Scientist: A methionine on one of the target's loops sits among side chains from two binder helices. The target is an elongation factor Tu-type domain-containing protein from Thermococcaceae, and the binder is a three-helix miniprotein of 64 residues.

Target sequence: MGFLSRLFGGKKETDTEEIQIVSRKPVGKFHVEKVFHIMGRETLVGTVERGVIYPGYKVKGKKAAVIYRIEKGRKAVDFVVDGDKAALILEGITKAEEGDTLEVYQS

Starting binder: NSIEEMEELLIEVAVAIIFLSDKNEEHKKVVEKFLKTINKGMSSLEEYEEIYKNMEKFLDKLEQ

Computed backbone of the complex, before any changes:
């Protein structure tokens, strides 16, 4: 009991919400112009610098987060492409700052 | 869930207002007040609906 509990207890990170990136190669880049926190969600406003970005993809700042929703202008969109100004509404926290360029991963 | 649906609508309208307020400092101050209000949390569907209505009115003004 005690030995196994310490082993599994030490590996258990129940008080952290850590998003994992499994792909080795980014599929895009997103330049962060502003960061907002809206009802517990980190939202990155900025411009797609490279690639095509879809909901469900991950962005990597100091920490990785999942893209929950993408908005362009007034509308939720299915994707954004190089040159688009967009808002990435996230699940998780990247801790990104204004001026950061973040790599985006499919998985 | 109606509250979760209202939260999604508030995020959508907040983002839209942010986009349209990008170049106007007075509008940015209004955005900050809206964000402060919704981030404090609301305890009823009526409170969510009231702030949503106010934010939509402001958004409509920005789009004119």
């Amino acid at each position: 009991m005690g030995f196994l509990s310490r082993l599994f207890g030490g590996k258990k990170e129940t008080d952290t919400e850590e998003i994992q990136i499994v792909s080795r190669k980014p599929v895009g880049k997103f330049h962060v112009e502003k960061v907002f926190h809206i009802m517990g969600r980190e939202t990155l406003v900025g411009t797609v610098e490279r690639g095509v970005i879809y909901p469900g993809y991950k962005v990597k700042g100091k920490k990785a987060a999942v893209i929950y929703r993408i908005e362009k202008g007034r509308k939720a969109v299915d994707f954004v492409v190089d040159g688009d100004k967009a808002a990435l509404i996230l699940e998780g926290i990247t801790k990104a700052e204004e001026g950061d360029t973040l790599e985006v991963y499919q998985s | 869930n109606s509250i979760e649906e209202m939260e999604e609508l508030l995020i959508e309208v907040a983002v839209a207002i942010i986009f349209l307020s990008d170049k106007n400092e007075e509008h940015k101050k209004v955005v900050e007040k809206f964000l402060k209000t919704i981030n404090k949390g609301m305890s009823s569907l009526e409170e969510y609906e009231e702030i949503y209505k106010n934010m939509e009115k402001f958004l409509d003004k920005l789009e004119q």

How is the site laid out?

Colleague: All structures and binding effects here are computed, not measured. The target's Met39 lies beside a strand carrying Phe36, His37 and Ile38, which the binder's first two helices cover. Helix 1 continues across neighbouring strands, while helix 3 meets the target's Arg74 on another loop.

Scientist: What does Leu59Asp do, in the binder's helix 3?

Colleague: It is predicted to be very harmful. Leu59 rests against the target's Arg74, and with aspartate no reliable complex emerges. An acid might seem a natural partner for arginine, but the binder's Glu56 and Glu63 already supply salt bridges. Leucine probably provides a nonpolar surface for the arginine's long stem.

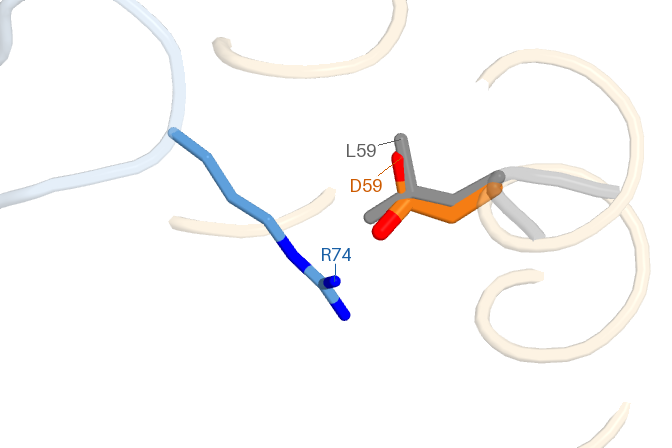
Leu59Asp laid onto the earlier pose beside the target's Arg74, with the old side chain gray, the new one orange and target residues blue. The close-ups each come from a single predicted structure, whose polar contacts are dashed; the text goes by what most predictions agree on, which may be fewer bonds.

Scientist: And Val15Tyr, in helix 1?

Colleague: That mutation is predicted to be severely harmful. Val15 fits against the target's Glu71 and Ala87, whereas the tyrosine mutant has no dependable binding mode. The ring is probably too large for a space that suits valine.

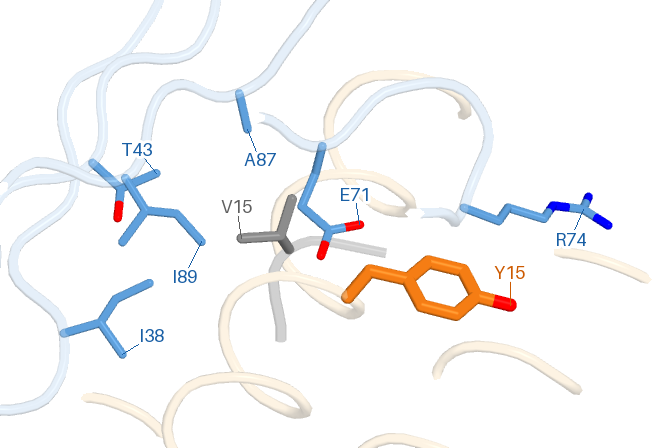
Val15Tyr with the target's Ile38, Thr43, Glu71, Arg74, Ala87 and Ile89.

Scientist: How does Phe19Ala fare, a turn further along?

Colleague: It is predicted to be harmful. Phenylalanine spreads over the target's Val45, Gly73, Lys85, Ala86 and Ala87, while alanine makes no lasting contact. Small residues like these leave room for a broad ring, and a methyl group presumably cannot fill it.

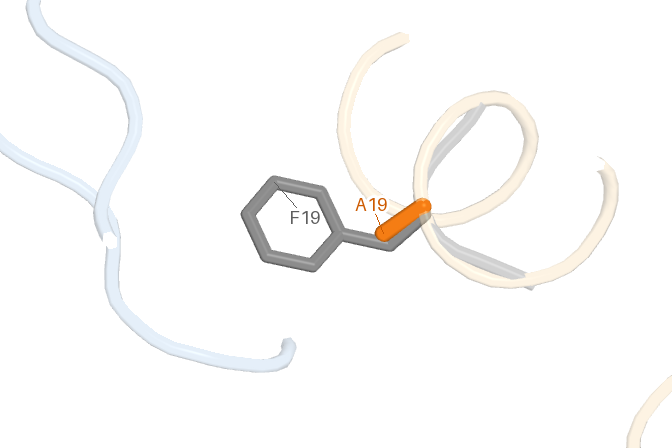
Phe19Ala with the old binder laid onto the new pose and no target residue near enough to draw.

Scientist: What about Glu7Asp, near the start of that helix?

Colleague: Conservative as it looks, it is predicted to be harmful. Both acids touch the target's Met39, so the contacts don't explain the difference. The shorter side chain may cover methionine less well, and aspartate is generally less favorable in a helix.

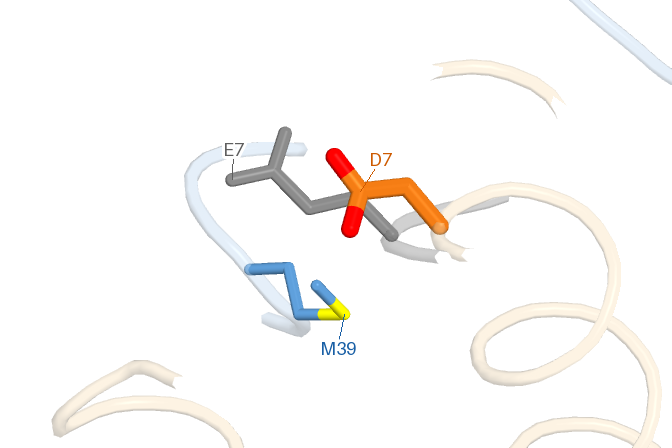
Glu7Asp beside the target's Met39.

Scientist: What happens with the binder's Asn39Tyr, in helix 2?

Colleague: The prediction is that it is harmful. Asparagine hydrogen-bonds to the backbone of the target's His37 and Met39. Tyrosine merely leans on His37, and the binder's Ala14 loses touch with the target's Ile38. A small amide can pair with exposed backbone in a way the ring apparently cannot.

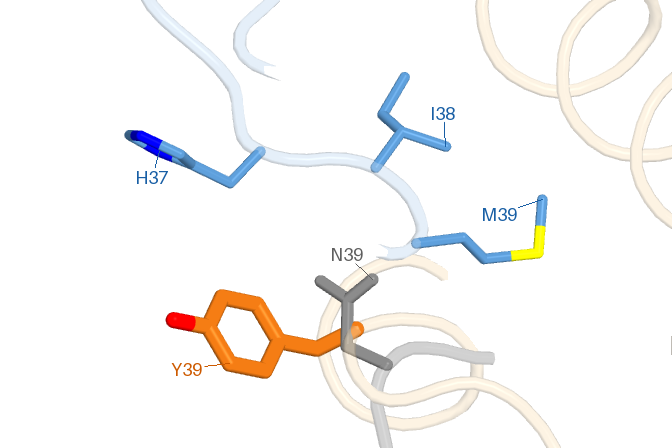
Asn39Tyr with the target's His37, Ile38 and Met39.

Scientist: And Leu35Ala, in the same helix?

Colleague: That is predicted to be very harmful. Leu35 nestles against the target's Phe36 and Ile38, and trimming it leaves no convincing complex. The likely cost is the hydrophobic bulk that covers this strand.

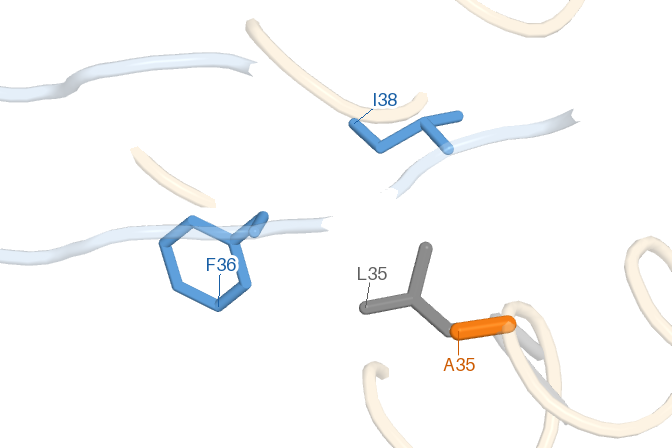
Leu35Ala laid onto the earlier pose, with the target's Phe36 and Ile38.

Scientist: What about going larger there, with Leu35Phe?

Colleague: It is predicted to be harmful, though less so than alanine. The ring keeps leucine's contact with the target's Phe36 but not with Ile38. Helix 1 also sits differently: its Ile11 takes over from Ala14 on the target's Ile38, while its Val15 and Phe19 lose the target's Glu71 and Ala87, respectively. The position seems to need leucine's shape as well as nonpolar bulk.

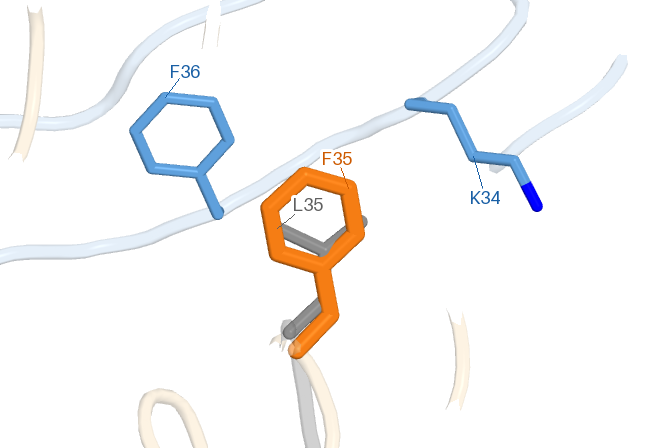
Leu35Phe with the old binder laid onto the new pose, showing the target's Lys34 and Phe36.

Scientist: How does the binder's Asn39Trp turn out?

Colleague: Tryptophan is predicted to be harmful. Like tyrosine, it trades the backbone hydrogen bonds for packing on the target's His37. The binder's Glu8 also loses its hydrogen bond to the target's Tyr68, and the binder's Ile38 leaves the target's Met39. The binder's Lys28 does move away from the like-charged Lys34 of the target, but that apparently cannot compensate.

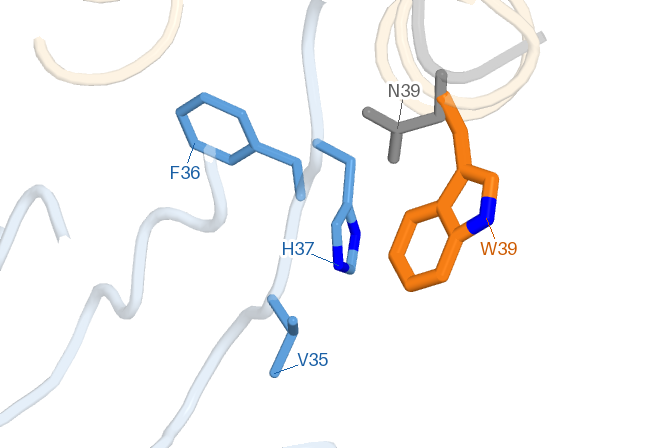
Asn39Trp with the old binder laid onto the new pose, showing the target's Val35, Phe36 and His37.

Scientist: What does Asp60Asn do, in helix 3?

Colleague: It is predicted to be harmless, with essentially no change. Neither residue keeps a steady contact with the target, so removing this charge seems to matter little. The starting design remains the running best.

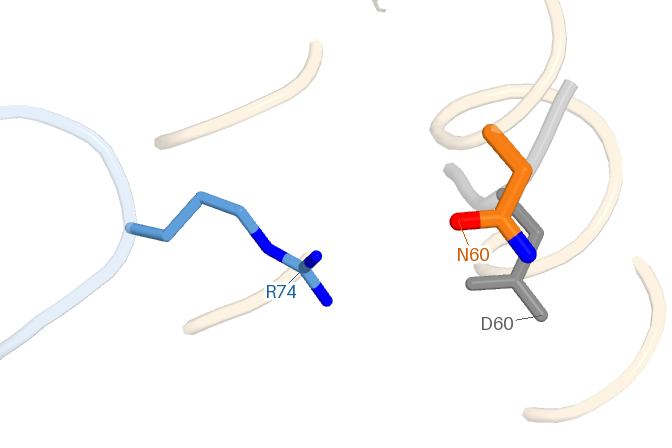
Asp60Asn with the target's Arg74.

Scientist: And Leu10Lys, in helix 1?

Colleague: This one is predicted to be highly harmful. Leu10 is part of the nonpolar cluster around the target's Met39, and the lysine mutant cannot be placed on the target with confidence. Burying a charge beside methionine is probably costly.

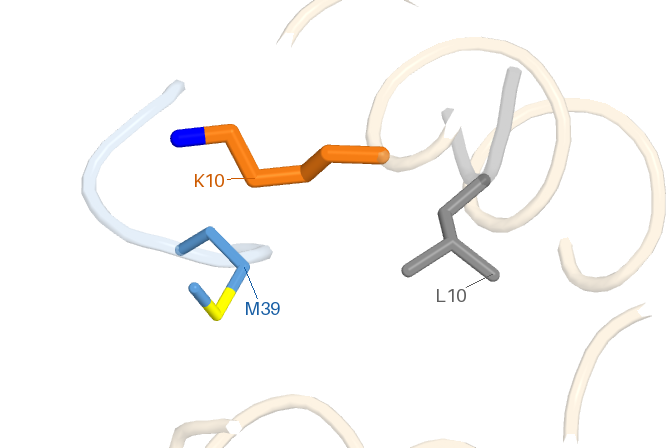
Leu10Lys beside the target's Met39.

Scientist: How about Phe19His?

Colleague: Histidine is predicted to be harmful. It still reaches the target's Val45 and Lys85, but gives up phenylalanine's contacts with Gly73, Ala86 and Ala87. Together with the alanine result, this suggests that the patch needs a large nonpolar face, which a smaller, polar ring only partly supplies.

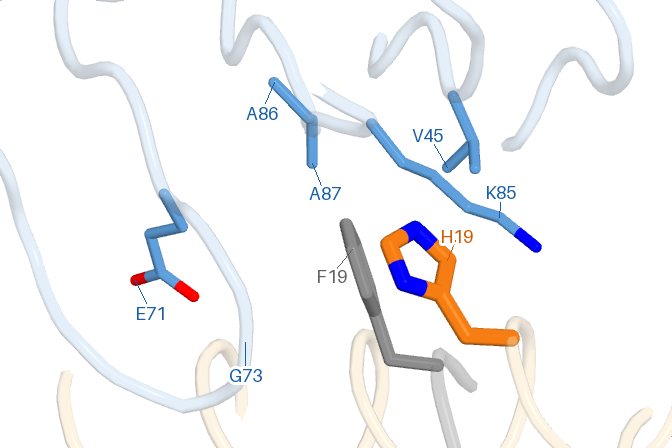
Phe19His with the target's Val45, Glu71, Gly73, Lys85, Ala86 and Ala87.

Scientist: And Asp60Glu?

Colleague: It is predicted to be harmless, leaving things about level. The longer acid, like aspartate, finds no consistent partner on the target, which fits a position outside the working interface.

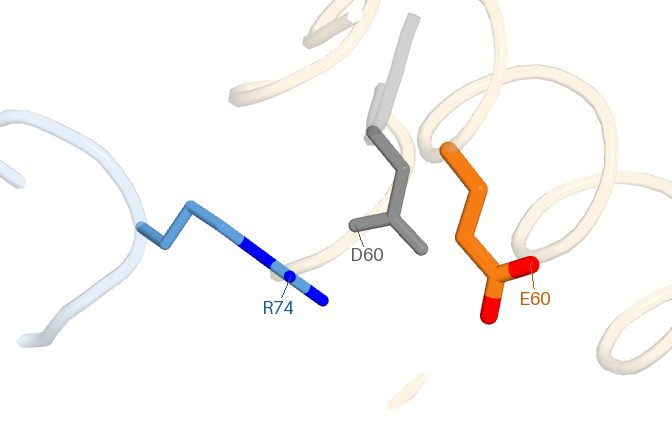
Asp60Glu with the target's Arg74.

Scientist: What comes of the binder's Asn39Met?

Colleague: It is predicted to be very harmful. Methionine has no amide to replace asparagine's hydrogen bonds, and no credible complex forms. All three substitutes point to the value of pairing with the target's backbone, though the contacts don't show why methionine fares worst.

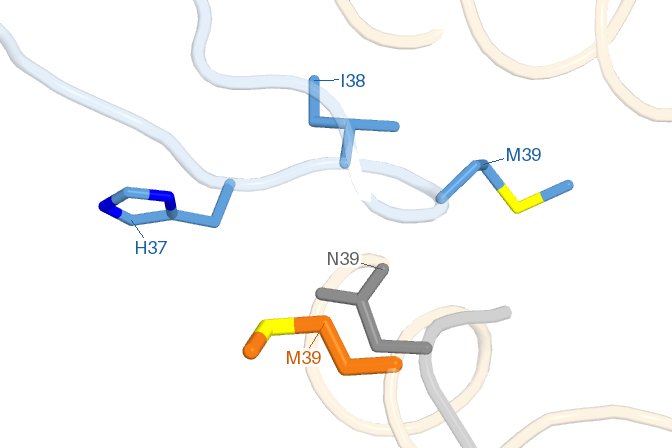
Asn39Met with the target's His37, Ile38 and Met39.

Scientist: What about Glu12Ser, in helix 1?

Colleague: That mutation is predicted to be helpful. The binder's Glu12 forms a salt bridge with the target's Arg69, but also presses against the target's Glu71, a like charge. Serine gives up the bridge and hydrogen-bonds to Glu71, and the binder's Glu7 gains a salt bridge with the target's Lys12. Replacing repulsion with a hydrogen bond plausibly outweighs the lost bridge. This mutant becomes the running best.

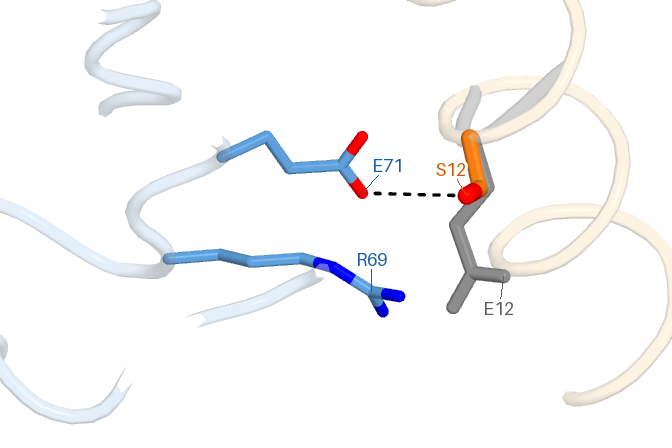
Glu12Ser with the old binder laid onto the new pose, showing the target's Arg69 and Glu71.

Scientist: On that background, what does Glu7Lys do?

Colleague: The charge reversal is predicted to be harmful. Lysine still touches the target's Met39 but loses glutamate's bridge to the target's Lys12. The binder's Glu8 picks up a bridge to the target's Arg41, while the binder's Val15 slips off the target's Glu71. Since aspartate also falls short, both length and charge may matter here.

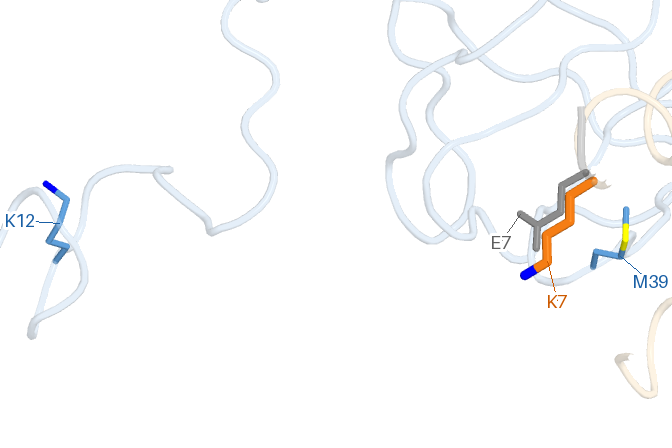
Glu7Lys with the target's Lys12 and Met39.

Scientist: And Val30Ile, in helix 2?

Colleague: It is predicted to be harmless, making no real difference. Neither side chain engages the target persistently, so the added carbon presumably has nothing to offer the interface. Valine stays.

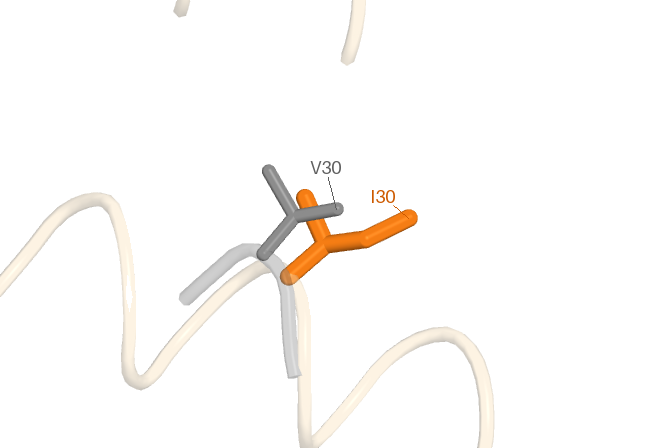
Val30Ile, with no target residue near enough to draw.

Scientist: What about Val31Arg, next door?

Colleague: Arginine is predicted to be helpful. Valine has no stable target contact, whereas arginine reaches the target's Phe36. Its flat, charged guanidinium group suits an aromatic face, which may explain the gain. That gain comes although the binder's Glu7 loses its bridge to the target's Lys12 and the binder's Leu35 loses the target's Ile38. The running best now carries Glu12Ser+Val31Arg.

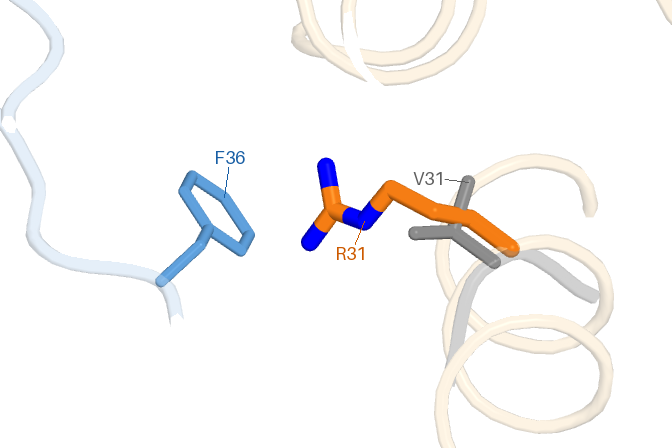
Val31Arg beside the target's Phe36.

Scientist: And Arg31Lys at that position?

Colleague: Against the running best, it is predicted to be strongly harmful. Lysine loses arginine's packing on the target's Phe36 and lies near the target's Lys34, where like charges should repel. Positive charge alone seems insufficient, and arginine's shape is probably what counts.

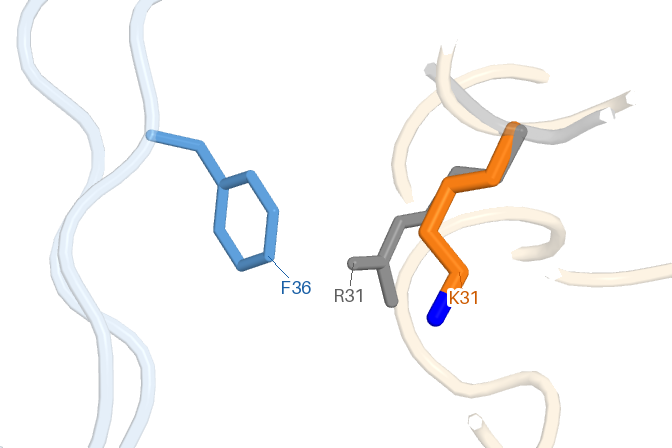
Arg31Lys beside the target's Phe36.

Scientist: Which design comes out on top?

Colleague: Glu12Ser+Val31Arg, which is predicted to bind far better than the start, with a confidently modelled interface.

Final binder: NSIEEMEELLISVAVAIIFLSDKNEEHKKVREKFLKTINKGMSSLEEYEEIYKNMEKFLDKLEQ

In this complex, the binder's Glu8 forms a salt bridge with the target's Arg69. Ser12 no longer shows its hydrogen bond to the target's Glu71, so its lasting benefit may be the removal of repulsion.

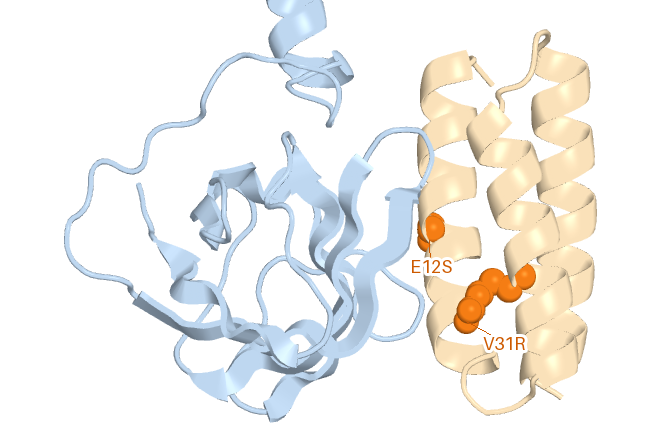
The whole final complex, with the target pale blue, the binder pale orange and side chains that differ from the start as orange spheres.

Scientist: So what does this target want from a binder?

Colleague: The predictions favor closely fitted nonpolar side chains: the binder's Leu10 on the target's Met39, Leu35 on its Phe36, compact Val15 by its Ala87, broad Phe19 over its Val45 and Ala86, and Leu59 along its Arg74. Around these, they favor the binder's Asn39 for bonding to the target's backbone, Arg31 against its Phe36, Glu7 beside its Met39, and a small, uncharged residue at binder position 12. Binder positions 30 and 60 tolerate the modest changes tried.

They disfavor charges in place of Leu10 or Leu59, a large ring at 15, shrinking 19, resizing 35, and trading the amide at 39 for bulk. They also argue against putting an acid next to the target's Glu71 or a lysine next to its Lys34.